# Substitutions in a minibinder against 2-aminomuconate deaminase

The target is 2-aminomuconate deaminase from Mycobacteriaceae.

Target sequence: MTISYSSPEVGYLDQTAFKKLGFTQNVWAGDTLYLSGIAPFTGGDPEFVVEGIGSMKEQAAFILDILLKLLEAEGLTYSNLVALTVYVTSSEEFFGVAPLLVEAFGDRAPTQTLVGVSELAHPEQRIEITAIAVRG

Starting binder sequence: NAAKKRAKRLIKKMKDLIKRMEDELKSGNLSPKAEKKLRKVLKKLKRLAKRFKKAYKKYKNSSEEVLMAVIEKYRPPFYDLLVEFLAIMAHR

A model of the two together, with the target as the first chain:
């Protein structure tokens, strides 16, 4: 089984931020792609810039856009997604955002687990999404 | 000054998304239905970007509170158009 590592430059975190924080954005294990959780951030060296402050909908739209770019960097699309875990600071707010996921994924939506948490990496962060994809 | 940085970032996001939509239209990889939808969304985004640029120039020397209010008016419509774009890409 081949394992490969990359953090594609897609307008997400600074490349130096991955090194500073000690994680990889995209890791292949054979035909399975594991993606690090995507937060509504850019930058990260020295500081994160939080995108969509005040709106989980805007944060989710940003995350879905970054997710698409990360998948495209691997030659994949949303249809290659098999699993999402969605971490939110308010489940009630998320149900108002869920139609965005329906619109983006359509009939080939991945599995989804929704987890309500007391906090995420930044006080202004309302949502984070992890994903697993497979080569088609 | 923070509001100016946020406004400039939103302008850049609009420009980058416009370019990305234009590149997709040139790619030849869109169905006729997807192409028609994308041309409509692109037109709306270009109008939104033009209006926001004009508003920024008008209010850039105003208070942080006033400039942030301008940004908040244009940020939600931008993200609505981003969602429309992502949906087109998912079904292209």
């Amino acid at each position: 089984m081949t394992i490969s590592y990359s953090s594609p430059e897609v307008g997400y975190l600074d490349q130096t931020a991955f090194k500073k924080l000690g994680f990889t954005q995209n890791v292949w294990a054979g035909d399975t792609l594991y993606l690090s959780g995507i937060a509504p951030f850019t930058g990260g060296d020295p500081e994160f810039v939080v995108e969509g402050i005040g709106s989980m909908k805007e944060q989710a739209a940003f995350i879905l856009d970054i997710l698409l770019k990360l998948l495209e960097a691997e030659g994949l699309t949303y249809s290659n997604l098999v699993a999402l875990t969605v971490y939110v600071t308010s489940s009630e707010e998320f149900f108002g955002v869920a139609p965005l996921l329906v619109e983006a994924f359509g009939d080939r939506a991945p599995t989804q687990t929704l987890v309500g948490v007391s906090e995420l990496a930044h006080p202004e962060q309302r949502i984070e999404i992890t994903a697993i994809a497979v080569r088609g | 000054n923070a509001a100016k940085k946020r406004a400039k970032r939103l302008i850049k996001k609009m420009k980058d998304l416009i370019k990305r939509m234009e590149d997709e239209l040139k790619s030849g990889n869109l169905s006729p239905k997807a192409e028609k939808k994308l041309r409509k969304v692109l037109k709306k985004l270009k109008r939104l970007a033009k209006r926001f640029k004009k508003a920024y120039k008008k209010y850039k020397n105003s208070s942080e509170e006033v400039l942030m209010a301008v940004i908040e008016k244009y940020r939600p419509p931008f993200y609505d158009l981003l969602v429309e774009f992502l949906a087109i890409m998912a079904h292209r």

Every structure and effect reported here rests on computed prediction, not measurement.

## 1. Val83Glu and Ala90Gln

The short version for binder substitutions Val83Glu and Ala90Gln, both in helix 3: much worse predicted binding. Glu83 keeps valine's contact with target Leu100 and forms a salt bridge to target Lys57, but binder Asp80 loses its own bridge to that lysine. Gln90 trades alanine's contact with target Tyr78 for target Ala104 and Phe105, hydrogen-bonding to the latter's backbone. The new polar contacts may not repay the cost of stripping water from these side chains. The starting design remains the current lead.

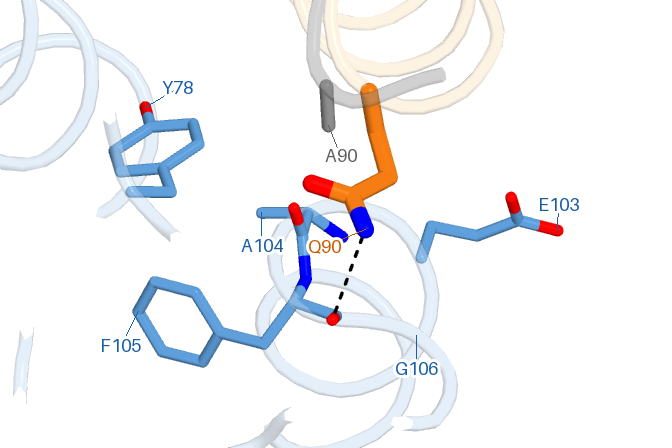
Ala90Gln near target Tyr78, Ala104 and Phe105, with the old side chain gray, the new one orange and target residues blue. Only one of the repeated predictions is pictured each time, with dashes for its possible hydrogen bonds; the text counts only contacts that most of the models share.

## 2. Arg9Leu and Arg20Glu

If Arg9Leu and Arg20Glu are applied to helix 1, binding is predicted to fall sharply. In the current lead, Arg9 only grazes target Val49 and Glu51, whereas Arg20 forms a salt bridge with target Asp65 and rests against target Lys69. The variant cannot be placed reliably, so its contacts are unknown. Glutamate would face Asp65 with a like charge, which may outweigh any attraction to Lys69.

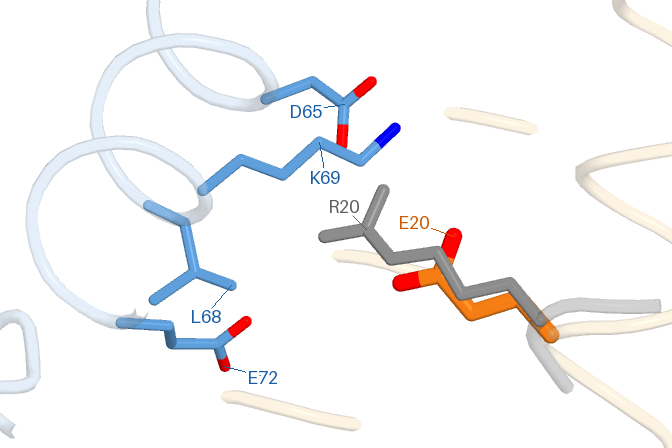
Arg20Glu beside target Asp65, Lys69 and Glu72.

## 3. Tyr79Lys and Asp80Tyr

The binder bearing Tyr79Lys and Asp80Tyr is expected to engage the target far less tightly than the current lead does. These helix 3 neighbors have different roles: Tyr79 lies against target Glu58, and Asp80 pairs with target Lys57. No dependable complex emerges for the variant. Losing the ring at one position and the charge at the next plausibly disrupts both interactions.

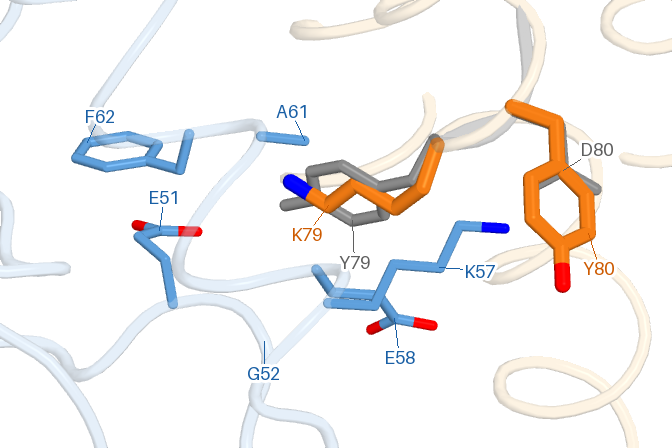
Tyr79Lys and Asp80Tyr, overlaid on the earlier design's pose, near target Lys57 and Glu58.

## 4. Pro76His and Leu82Met

With Pro76His and Leu82Met, predicted affinity roughly holds. Both sit in helix 3, where His76 gains a hydrogen bond to target Glu58, a residue proline hardly reaches. Met82 covers target Ala61 and Asp65 as leucine does, suggesting that another nonpolar side chain of similar size can serve here. The variant offers no clear advantage and is not retained.

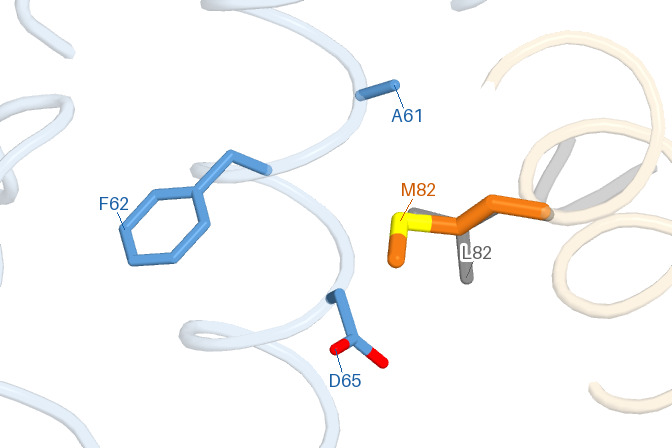
Leu82Met with target Ala61, Phe62 and Asp65.

## 5. Ala90Ile and His91Glu

For Ala90Ile and His91Glu, the predicted result is worse binding. Ile90 keeps the contact with target Tyr78 and adds target Ala104 and Phe105, while binder Arg9 gains a hydrogen bond to target Thr42. In the terminal loop, Glu91 loses histidine's faint contact with target Glu103 and Gly106. The contacts alone do not explain the decline, though crowding at position 90 or an acid near Glu103 could contribute.

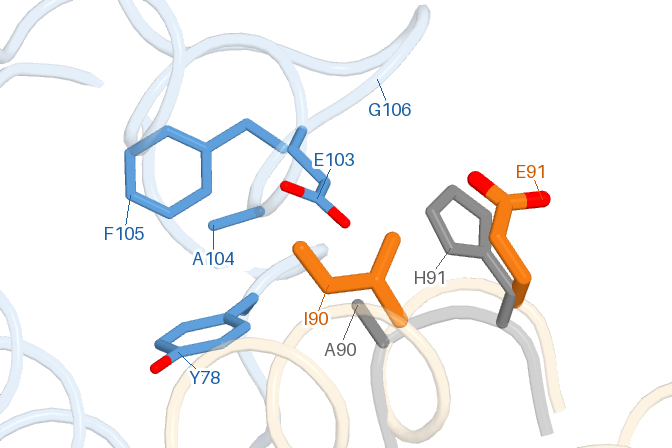
Ala90Ile and His91Glu near target Tyr78, Glu103, Ala104 and Phe105.

## 6. Lys13Ser and Leu86Lys

If the binder receives Lys13Ser and Leu86Lys, modelled binding drops steeply. Lys13 in helix 1 originally bridges to target Glu51, and Leu86 in helix 3 sits against target Leu64 and Asp65. The variant's position on the target is uncertain. Serine cannot supply the salt bridge, and lysine probably brings a charge into a site better suited to hydrocarbon.

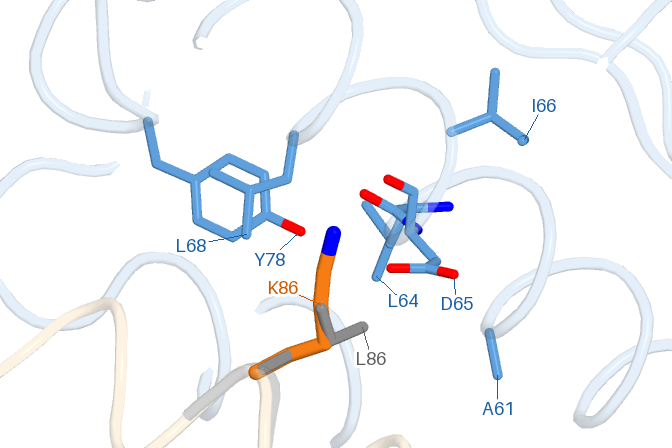
Leu86Lys, overlaid on the earlier design's pose, among target Leu64, Asp65 and Leu68.

## 7. Pro76Arg, Tyr79Arg and Leu86Trp

The binder carrying Pro76Arg, Tyr79Arg and Leu86Trp is predicted to hold the target much more weakly than the current lead does. No trustworthy arrangement shows whether either arginine reaches target Glu58, which Tyr79 contacts and Pro76 skims. Tryptophan may also be too large for leucine's place beside target Leu64 and Asp65, but the three effects cannot be separated.

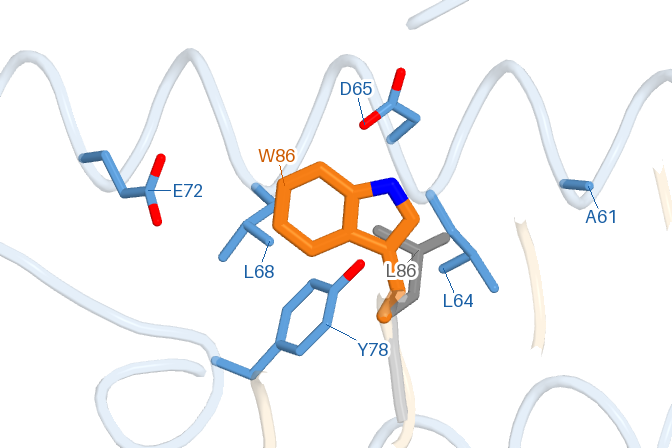
Leu86Trp, superimposed on the earlier design's pose, near target Leu64, Asp65 and Tyr78.

## 8. Arg20Trp and Met89Trp

As a result of Arg20Trp and Met89Trp, computed affinity decreases greatly. The first removes the charge that pairs with target Asp65. The second replaces a flexible helix 3 side chain lying on target Leu68 with a rigid double ring. The new contacts are unresolved, but lost charge pairing and excess bulk are both plausible causes.

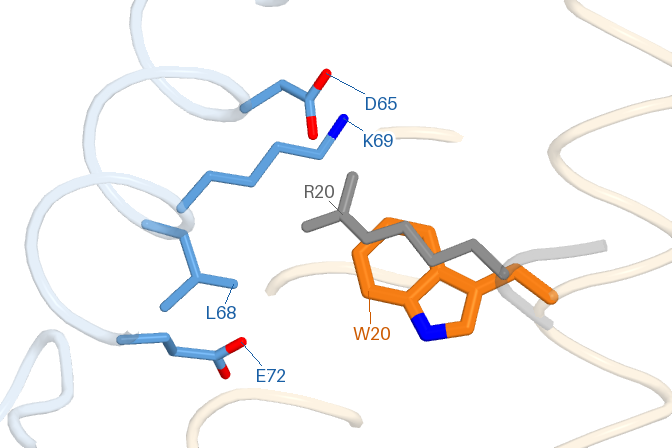
Arg20Trp beside target Asp65, Leu68 and Lys69.

## 9. Arg75Lys and Val83Arg

In short, Arg75Lys with Val83Arg is expected to bind far worse. In helix 3 of the current lead, Arg75 both bridges to target Glu58 and hydrogen-bonds to the backbone of target Ile53. Lysine keeps the charge but may be unable to serve both partners. Arg83 would put a long, charged side chain where valine meets target Leu100, close to the positive target Lys57. Neither explanation can be checked, because the variant has no reliable placement.

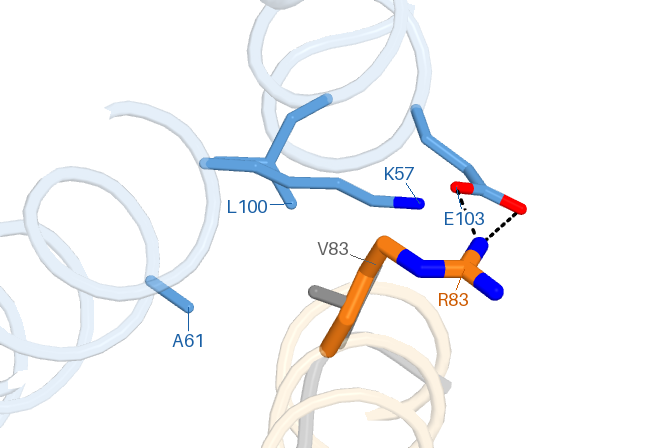
Val83Arg with target Lys57, Ala61, Leu100 and Glu103.

## 10. Arg9Lys, Lys13Ser and Arg20Met

If Arg9Lys, Lys13Ser and Arg20Met are introduced, binding is expected to weaken greatly. Position 9 keeps its charge and has little contact to lose, but the other two substitutions remove the helix 1 partners of target Glu51 and Asp65. The resulting complex is poorly defined. Since helix 3 is unaltered, the result suggests that it needs the support of the helix 1 salt bridges.

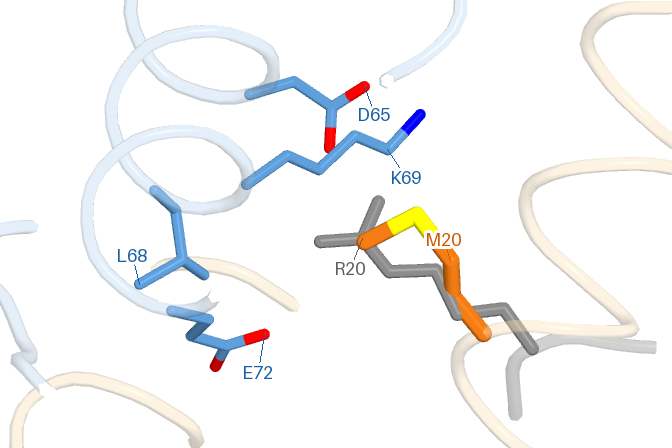
Arg20Met near target Asp65, Leu68 and Lys69.

## 11. Arg20Tyr, Pro76Arg and Leu86Asn

The binder bearing Arg20Tyr, Pro76Arg and Leu86Asn is modelled as engaging far less tightly than the current lead. Its contacts cannot be assigned with confidence. Pro76 contributes little contact originally, whereas tyrosine cannot replace the Arg20 salt bridge to target Asp65. Asparagine, though close to leucine in shape, is polar and probably a poor partner for target Leu64.

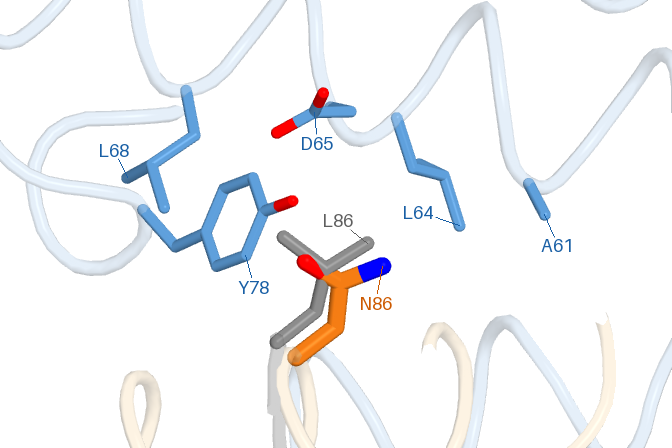
Leu86Asn, overlaid on the earlier design's pose, beside target Leu64, Asp65 and Leu68.

## 12. Val83Ile and Glu84Thr

As a result of Val83Ile and Glu84Thr, predicted affinity increases. Ile83 stays on target Leu100 and extends to target Lys57 and Ala61 without adding a charge. Its helix 3 neighbor at position 84 makes no lasting target contact as either residue. The gain could reflect the altered packing, or the removal of a negative charge near a largely acidic site. Both substitutions enter the current lead.

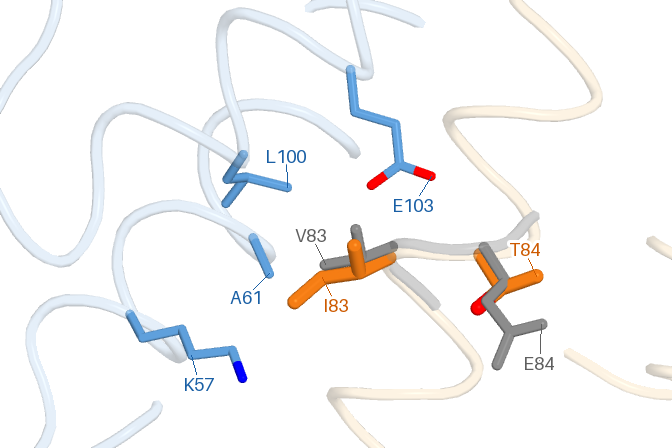
Val83Ile and Glu84Thr with target Lys57, Ala61 and Leu100.

## 13. Arg75Leu, Pro76Ala and Asp80Ser

The short version for Arg75Leu, Pro76Ala and Asp80Ser: binding is predicted to be much weaker. Leu75 touches target Glu58 but loses the salt bridge and the hydrogen bond to target Ile53. Ser80 gives up the bridge to target Lys57, which Ala76 only brushes.

The binder also shifts. Its Tyr79 reaches target Ala61 and its Ile83 reaches target Leu64 and Glu103, while helix 1 loses packing against target Val49 and Lys69. The added contacts apparently cannot replace polar anchors that may set the binder's orientation.

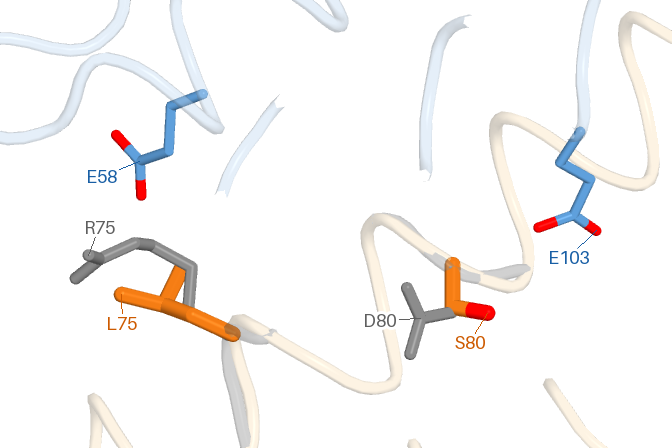
Arg75Leu and Asp80Ser with target Glu58 and Glu103, the old binder overlaid on the new pose.

## 14. Arg20Lys and Leu86Trp

If Arg20Lys and Leu86Trp are applied, predicted binding falls a long way, and no credible complex is obtained. Lysine preserves the charge facing target Asp65, though with less reach than arginine. Tryptophan at position 86 accompanies a large loss here as in variant 7, which supports, without proving, a size limit beside target Leu64.

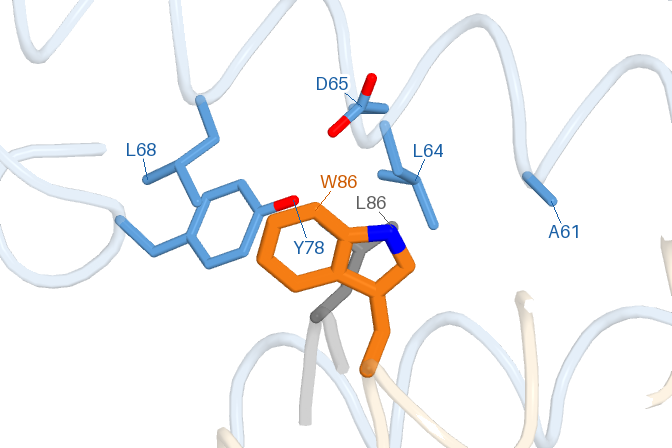
Leu86Trp among target Ala61, Leu64, Asp65 and Leu68.

## 15. Pro76Asn, Ile83Met and His91Thr

The binder with Pro76Asn, Ile83Met and His91Thr is expected to bind less tightly than the current lead does. Met83 keeps target Ala61 and Leu100 but exchanges target Lys57 for Leu64. Asn76 gains a backbone hydrogen bond with target Glu58, and Thr91 loses histidine's marginal contacts. Elsewhere, binder Tyr79 adds target Ala61 and Phe62, while binder Arg9 leaves target Val49. These mixed changes give no clear cause for the loss.

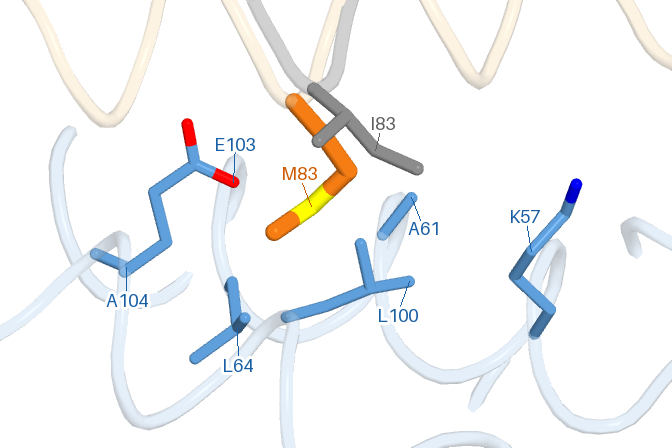
Ile83Met near target Lys57, Ala61, Leu64 and Leu100.

## 16. Arg6Leu, Ala87Val and Arg92Leu

After Arg6Leu, Ala87Val and Arg92Leu, computed affinity is about unchanged. Val87 in helix 3 rests on target Glu103 just as alanine does. Leu6 in helix 1 loses a glancing contact with target Ile53, and terminal Leu92 loses the salt bridge to target Glu72. That bridge may be worth little, as is common at a mobile chain end. The variant is not carried forward.

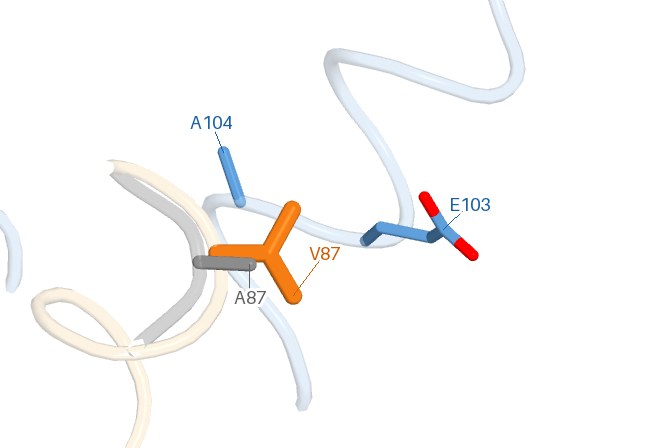
Ala87Val beside target Glu103 and Ala104.

## 17. Ala90Gly, His91Lys and Arg92Lys

For Ala90Gly, His91Lys and Arg92Lys, the predicted result is better binding. Ala90 lies against target Ala104 in the current lead, whereas Gly90 only skims that residue and target Tyr78. Neither lysine holds a steady contact, so the bridge to target Glu72 disappears. Reduced contact does not explain the gain, although glycine may let the end of the helix settle more comfortably. This variant becomes the current lead.

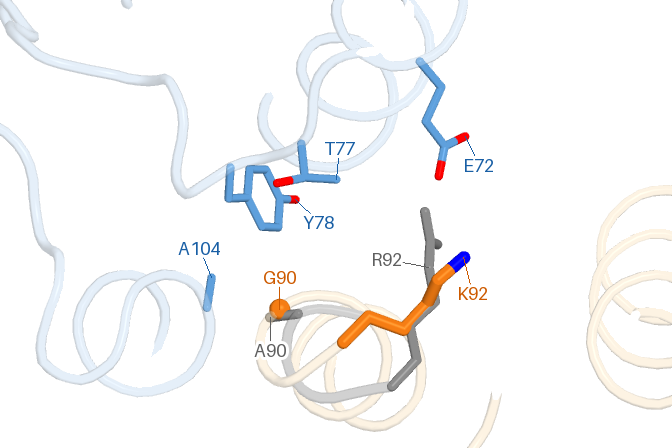
Ala90Gly and Arg92Lys near target Glu72, Tyr78 and Ala104.

## 18. Ile83Ala and Lys91Asn

If Ile83Ala and Lys91Asn are applied, binding is predicted to rise. Ala83 retains target Leu100 while releasing target Lys57 and Ala61, so isoleucine's wider contact appears dispensable. Asn91 hydrogen-bonds to the backbone of target Glu103, where lysine has no stable partner. This may secure the terminal loop, although neither substitution is tested alone. Both join the current lead.

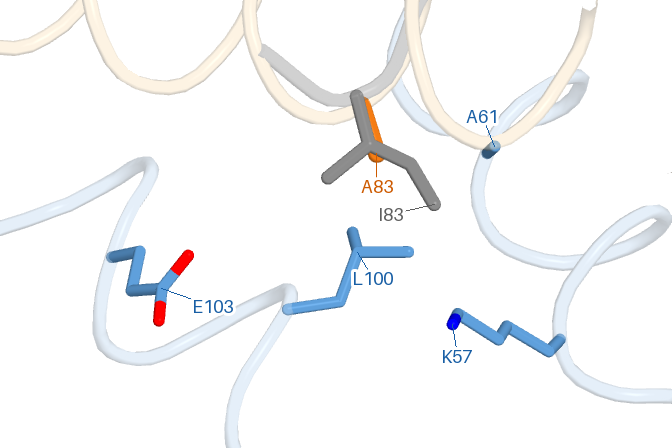
Ile83Ala with target Lys57, Ala61 and Leu100.

## 19. Arg75Lys and Tyr79Arg

The binder bearing Arg75Lys and Tyr79Arg is predicted to engage far less tightly than the current lead does. In that lead, Tyr79 lies against target Glu58 and Phe62, and Arg75 links target Glu58 with the Ile53 backbone. The variant has no well-supported position. Positive charge near Glu58 seems an inadequate replacement for the aromatic ring and the hydrogen-bonding geometry of the original pair.

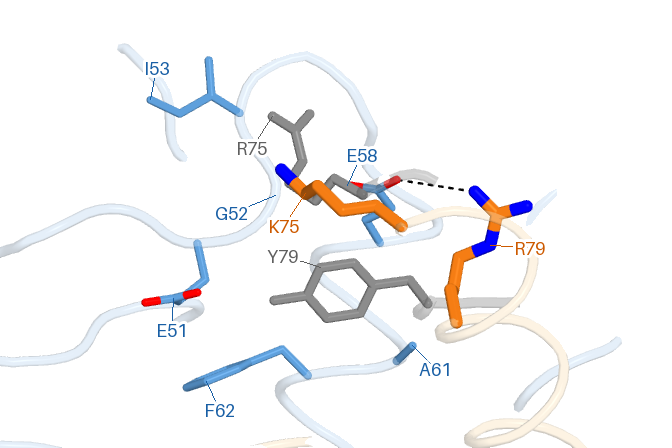
Tyr79Arg and Arg75Lys near target Ile53, Glu58 and Phe62.

## The final design and what the target favors

The best design is variant 18, which is predicted to bind far better than the start and has a confidently modelled interface. Its net substitutions are Val83Ala, Glu84Thr, Ala90Gly, His91Asn and Arg92Lys.

Final binder sequence: NAAKKRAKRLIKKMKDLIKRMEDELKSGNLSPKAEKKLRKVLKKLKRLAKRFKKAYKKYKNSSEEVLMAVIEKYRPPFYDLLATFLAIMGNK

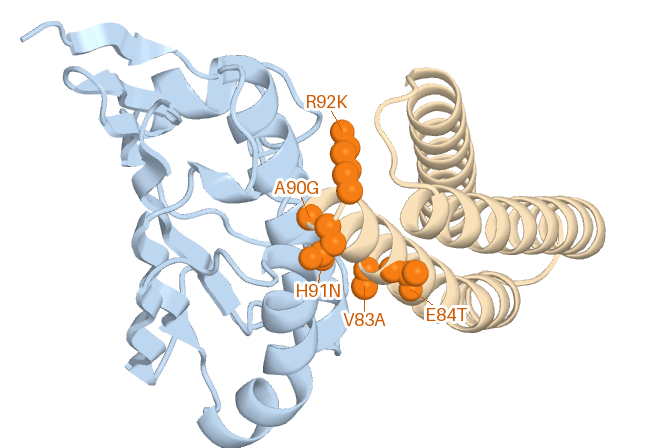
The final complex, with the target pale blue, the binder pale orange and side chains that differ from the start as orange spheres.

Every variant combines substitutions, so preferences at single positions are inferences. The predictions favor keeping the binder's charged anchors: Lys13 for target Glu51, Arg20 for target Asp65, Arg75 for target Glu58 and the Ile53 backbone, and Asp80 for target Lys57.

Along helix 3, they favor aromatic Tyr79 against target Glu58 and Phe62, leucine or methionine at 82 against target Ala61, Leu86 against target Leu64, and Met89 against target Leu68. Binder position 83 suits a compact nonpolar residue on target Leu100, and position 87 accepts alanine or valine. The best chain end combines Gly90 with an Asn91 that hydrogen-bonds to the backbone of target Glu103, and needs no salt bridge from position 92.

The predictions disfavor variants with charge at binder positions 79 or 83, polar or oversized residues at 86, or larger side chains at 90. They also disfavor those that replace an anchor, even with lysine for arginine. Extra contacts alone are a poor guide to predicted affinity at this site.